User: Which surface of the target does this nanobody cover? The target is a transcriptional repressor from Acidaminococcaceae.

Target sequence: MLTKEQLADFLHKNGYKATPQRLAVYECLAQTQEHPTAEMLYERLLPSYPSMSFSTVYKTMDMLHRLNLVKRINAGEESFRYDADTGAHEHICCTKCGRVEDLRLDLALVRKEAGSKSQYDVQSQELYLYGVCPACKMKK

Starting nanobody: EVQLVESGGGLVQAGGSLRLSCAASGSISSLNVMGWYRQAPGKQRVVVASINSGGGTWYSNSVKGRFTISRDNAKNTVYLQMNSLKPEDTAVYYCWLYNPGGSDYWGQGTQVTVSS

Expert: It covers a helical face where the target's aromatic Tyr42, Phe54 and Tyr58 lie among charged Glu39, Glu43, Lys59 and Asp62, and it reaches an acidic loop carrying Glu77 and Glu78. Numbering is sequential along each chain, with no antibody scheme. All structures and outcomes here are computed predictions, untested by experiment.

User: Is Trp58Lys with Tyr98Lys and Asp104Asn likely to strengthen binding?

Expert: The binder's Trp58, in CDR2, lies against target Glu39, Tyr42, Glu43 and Phe54. In CDR3, Tyr98 meets target Tyr58 and hydrogen-bonds to Asp62, while Asp104 pairs with target Lys59. The mutant probably binds far more weakly, and has no reliable pose. Losing aromatic packing and a salt bridge together may explain it.

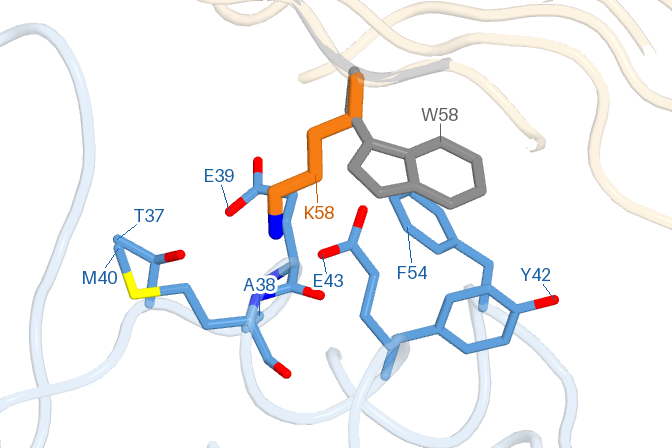
Trp58Lys is overlaid on the earlier pose near target Glu39, Tyr42, Glu43 and Phe54, with the old side chain gray, the new one orange and target residues blue. The close-ups each come from a single predicted structure, whose polar contacts are dashed; the text follows the consensus of the predictions, so the two can differ.

User: Tell me whether Leu31Val with Tyr98Val leaves binding better or worse than at the start.

Expert: Leu31 in CDR1 rests on target Phe80, and Tyr98 on target Tyr58 and Asp62. Predicted binding is much worse, with no dependable placement. Valine may be too short to reach these partners, so the starting design remains the current lead.

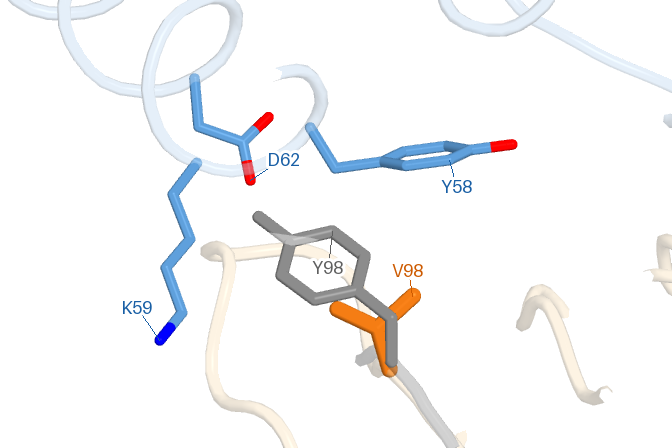
Tyr98Val is overlaid on the earlier pose beside target Tyr58, Lys59 and Asp62.

User: Is the mutant with Ser53Arg and Gly56Asn a poorer binder than the current lead?

Expert: Neither original CDR2 residue makes a lasting target contact. The mutant is predicted to bind better, and becomes the current lead. Arg53 forms a salt bridge with target Glu78, and Asn56 grazes the same loop. CDR3 gains contacts with target Lys59, though binder Leu31 and Gly101 lose theirs. Complementing the acidic loop plausibly helps, but neither substitution is tried alone.

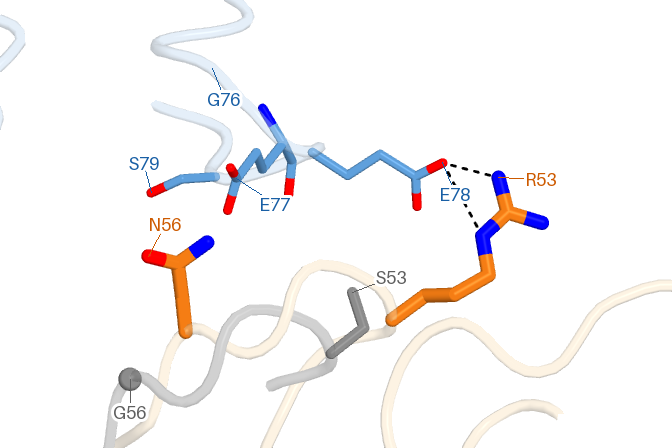
Gly56Asn and Ser53Arg appear with target Gly76, Glu77, Glu78 and Ser79.

User: Are Asn56Ser, Tyr98Phe and Asp104Trp together likely to strengthen binding?

Expert: Asn56 skims the target's loop, Tyr98 hydrogen-bonds to target Asp62 and the Tyr58 backbone, and Asp104 engages target Ser55 and Lys59. Binding probably weakens greatly, and no convincing pose emerges. Phenylalanine lacks the hydroxyl and tryptophan replaces charge with bulk, so lost polar bonds are a likely cause.

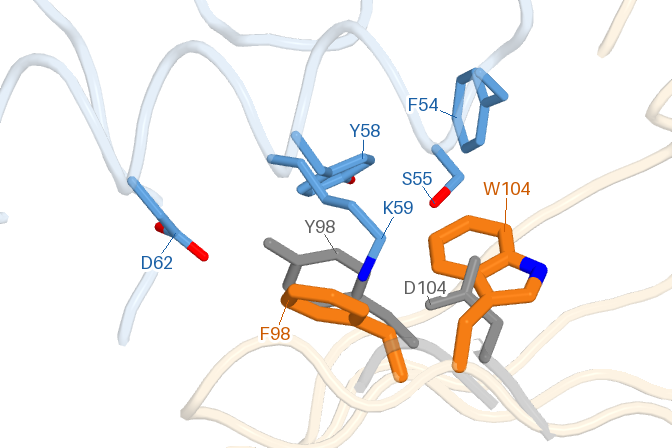
Tyr98Phe and Asp104Trp are superimposed on the earlier pose near target Ser55, Tyr58, Lys59 and Asp62.

User: Do Val33Ile, Asn52Asp and Gly54Glu leave binding better or worse?

Expert: Val33 in CDR1 sits against target Tyr58. In CDR2, Asn52 bonds to the backbone of target Glu78, and Gly54 brushes target Glu77. Binding is expected to be far worse. Ile33 keeps its contact, but Asp52 and Glu54 only graze the target, and both the backbone bond and Arg53's salt bridge disappear. The acidic loop probably repels the added negative charges.

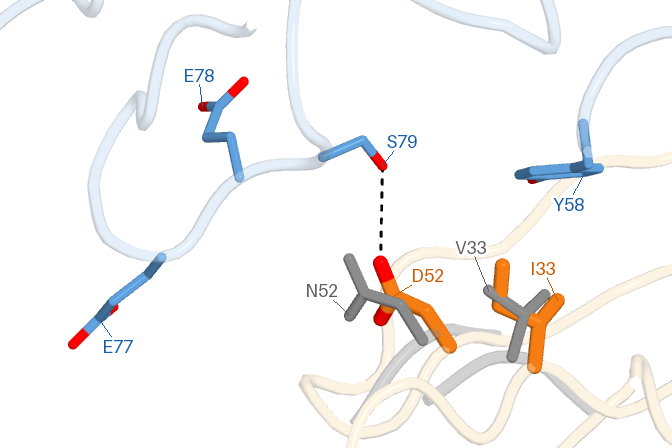
Asn52Asp and Val33Ile are shown with target Tyr58, Glu77, Glu78 and Ser79.

User: Do Arg53His, Gly54Asn and Trp96Ser make a poorer binder?

Expert: Arg53 pairs with target Glu78, Gly54 lies by target Glu77, and Trp96 in CDR3 covers target Phe54, Ser55 and Tyr58. Yes, the prediction is a much poorer binder, with no trustworthy pose. Serine may leave a hollow over the aromatic patch, and mostly neutral histidine is a weak partner for glutamate.

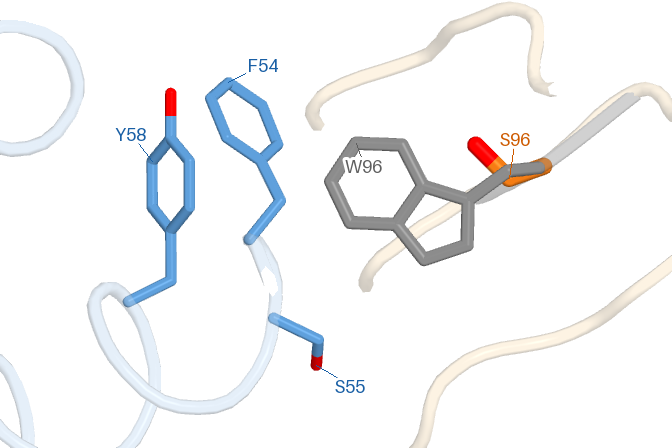
Trp96Ser is laid onto the earlier pose by target Phe54, Ser55 and Tyr58.

User: Is Ser50Gly with Arg53Tyr likely to improve binding?

Expert: Ser50 in CDR2 touches target Phe54, and Arg53 supplies the salt bridge to target Glu78. No, binding probably falls sharply, and the mutant cannot be placed reliably. Glycine may give up packing and loosen the strand, while tyrosine removes the positive charge.

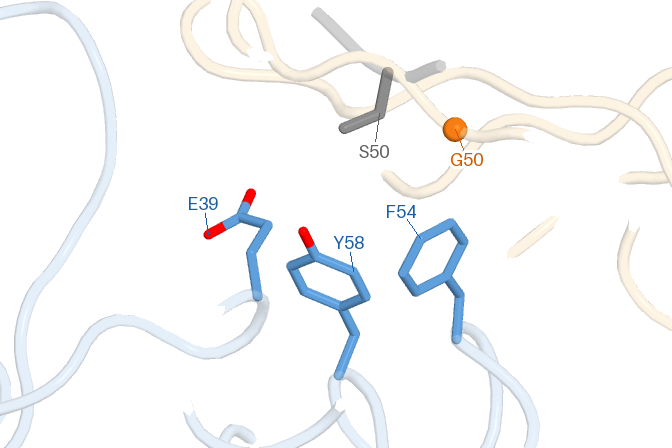
Ser50Gly is shown with target Glu39, Phe54 and Tyr58.

User: Tell me whether Ser50Asn with Asn56Gly binds better or worse than the current lead.

Expert: Ser50 rests on target Phe54, while Asn56 lightly contacts target Gly76, Glu77 and Ser79. Modelled binding is better, and both substitutions carry forward. Asn50 keeps the packing and adds a hydrogen bond to target Tyr58, while Gly56 makes no stable contact. Binder Asn52 switches from target Glu78 to Glu39, and binder Val47 and Trp96 lose some packing. The new hydrogen bonds may outweigh those losses.

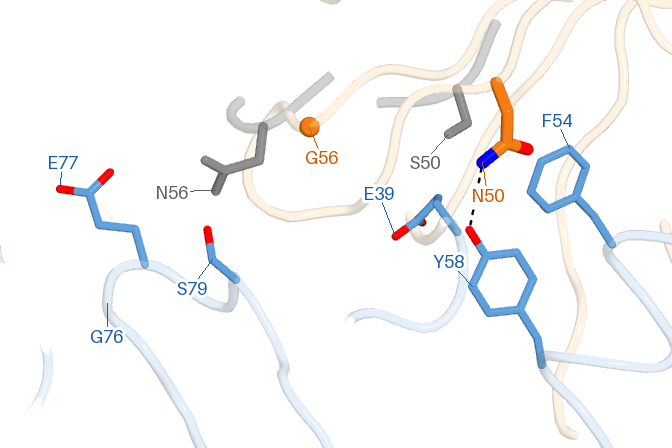
Ser50Asn and Asn56Gly appear with target Phe54, Tyr58, Gly76, Glu77 and Ser79.

User: Is the mutant with Asn50Ser, Gly56Asn and Pro100Arg a poorer binder?

Expert: Asn50 contacts target Phe54 and Tyr58, Gly56 has no steady partner, and Pro100 in CDR3 just reaches target Asp62. No, it is predicted to bind better, and becomes the current lead. In a shifted pose, Ser50 still meets target Phe54 and Asn56 bonds to the backbone of target Glu77. Arg100 lies on target Tyr58, forms a salt bridge with Asp62 and hydrogen-bonds to Tyr82, despite the target's positive Arg72 nearby. Pro100Arg is the only difference from the earlier Ser53Arg and Gly56Asn lead, so these arginine contacts probably explain the advance over that design.

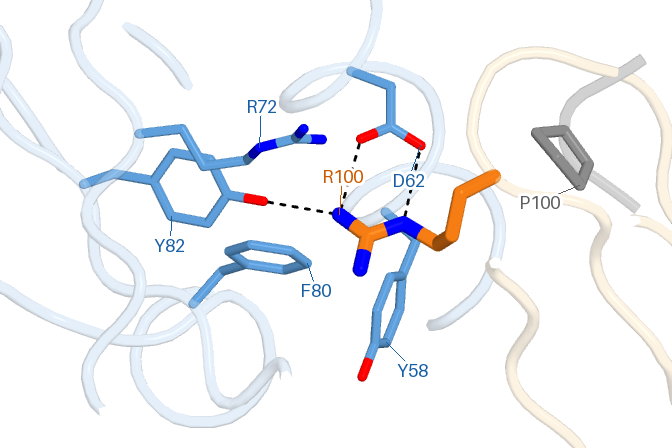
Pro100Arg is shown among target Tyr58, Asp62, Arg72, Phe80 and Tyr82.

User: Is Leu31Ile with Trp58Tyr likely to strengthen binding?

Expert: Leu31 now touches target Glu78 and Phe80, and binder Trp58 hydrogen-bonds to target Glu43 while covering Tyr42 and Phe54. No, it probably weakens binding severely, leaving no credible pose. A smaller ring may not fill tryptophan's place, though isoleucine's branching could also matter.

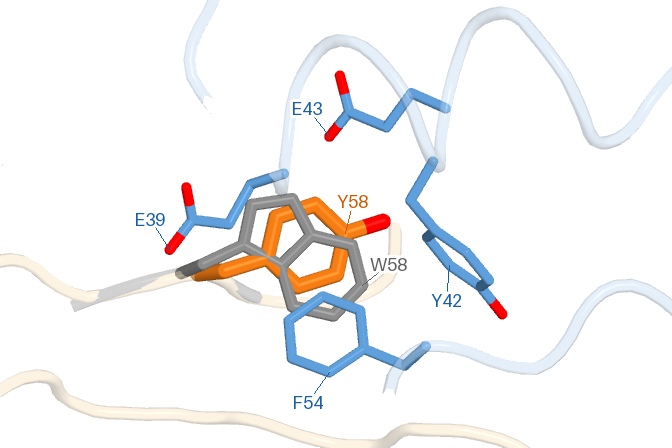
Trp58Tyr is overlaid on the earlier pose near target Glu39, Tyr42, Glu43 and Phe54.

User: Is binding better or worse with Trp58Leu, Trp96Tyr and Tyr98Ala?

Expert: The original rings together span target Tyr42, Phe54 and Tyr58. Computed binding is far worse, and the placement is uncertain. Every replacement is smaller, which probably strips packing from the centre of the interface.

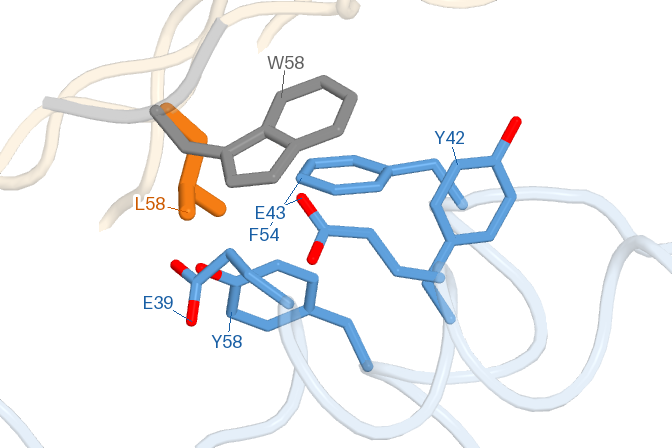
Trp58Leu is superimposed on the earlier pose by target Tyr42, Glu43, Phe54 and Tyr58.

User: Do Ser50Tyr, Trp58Lys and Trp96Tyr give a poorer binder than the current lead?

Expert: The binder's Ser50, Trp58 and Trp96 all converge on target Phe54. Yes, a far poorer binder is predicted. The pose moves, with Tyr50 against target Tyr42 and Phe54, Lys58 paired with target Glu43, and Tyr96 bonded to the target's Phe54 backbone. Binder Leu31 and Val33 lose their former partners. The new contacts apparently cannot replace these and the broad tryptophan surfaces.

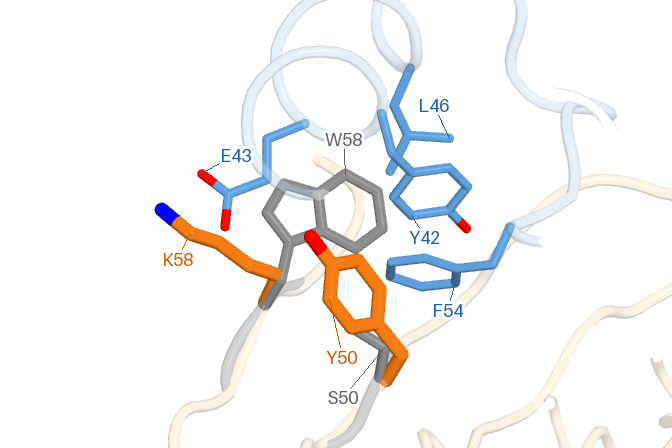
Trp58Lys and Ser50Tyr appear near target Tyr42, Glu43, Leu46 and Phe54, with the old binder laid onto the new pose.

User: Is Asn56Arg with Tyr98Thr likely to tighten binding?

Expert: Asn56 bonds to the backbone of target Glu77, and Tyr98 lies along target Tyr58, Lys59 and Asp62. No, binding is probably much weaker, with no settled pose. Arginine might seem suited to the acidic loop, but threonine likely cannot span tyrosine's site, and their effects cannot be separated.

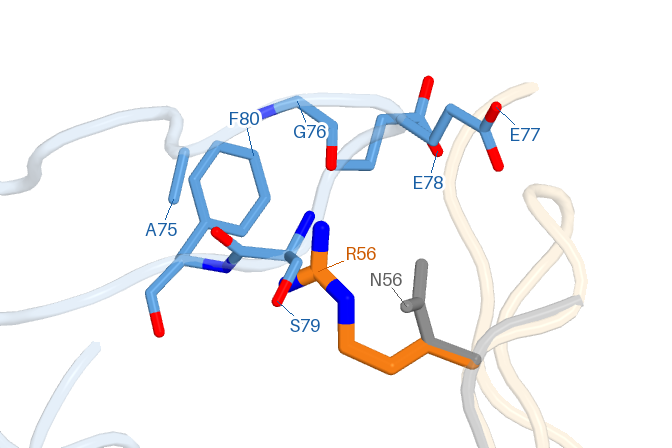
Asn56Arg is laid onto the earlier pose beside target Gly76, Glu77, Glu78 and Ser79.

User: Tell me whether Asn56Lys, Trp58Lys and Tyr98His leave binding better or worse.

Expert: The original residues hydrogen-bond to the target's Glu77 backbone, Glu43 and Asp62, respectively. Expected binding is much worse, and no pose is reliable enough to read. Added positive charge seems unable to compensate for lost aromatic packing.

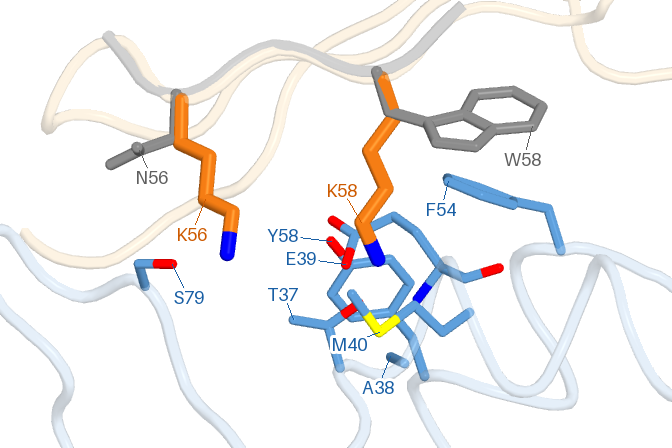
Trp58Lys and Asn56Lys are overlaid on the earlier pose near target Glu39, Phe54, Tyr58 and Ser79.

User: Is the mutant with Tyr98Glu and Asp104Trp a poorer binder?

Expert: Tyr98 bonds to target Asp62, and Asp104 to target Ser55 and Lys59. Yes, it is predicted to be far poorer, without a clear placement. Glutamate may be repelled by target Asp62, and tryptophan cannot keep the salt bridge.

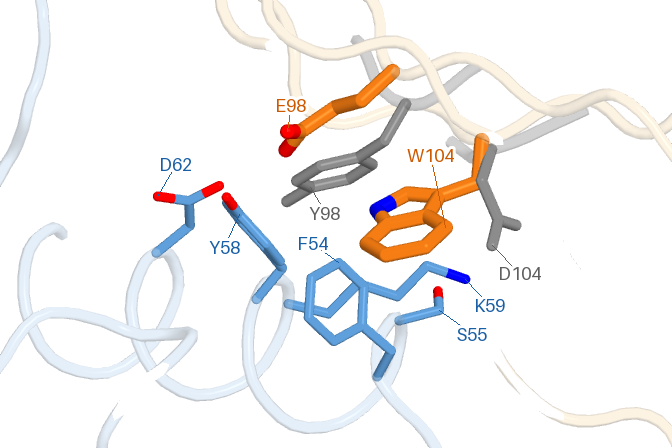
Tyr98Glu and Asp104Trp are superimposed on the earlier pose by target Ser55, Tyr58, Lys59 and Asp62.

User: Which design comes out best, and what does this target want from a binder?

Expert: The best carries Ser53Arg, Gly56Asn and Pro100Arg. It is predicted to bind far better than the start, with moderate confidence in its interface.

Final nanobody: EVQLVESGGGLVQAGGSLRLSCAASGSISSLNVMGWYRQAPGKQRVVVASINRGGNTWYSNSVKGRFTISRDNAKNTVYLQMNSLKPEDTAVYYCWLYNRGGSDYWGQGTQVTVSS

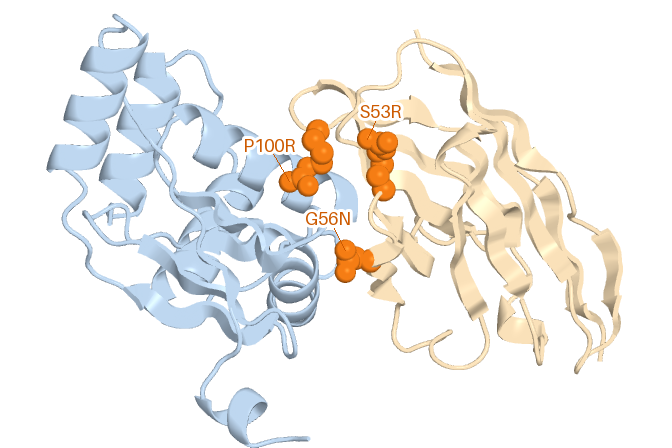
The whole final complex shows the target in pale blue and the binder in pale orange, with Ser53Arg, Gly56Asn and Pro100Arg as orange spheres.

The predictions favor keeping the binder's large aromatic Trp58, Trp96 and Tyr98 over target Tyr42, Phe54 and Tyr58, with serine or asparagine at binder position 50. Around that core they favor matched polar partners: Arg100 and the Tyr98 hydroxyl for target Asp62, Asp104 for target Lys59, and neutral Asn52 and Asn56 for the acidic loop's backbone. Binder Arg53 is retained, although its earlier salt bridge is not among the final contacts.

They disfavor adding negative charge near target Asp62, Glu77 or Glu78, removing binder Asp104, and shrinking the core aromatics, even to other rings. Because the substitutions come in groups, the cost of each alone remains an inference.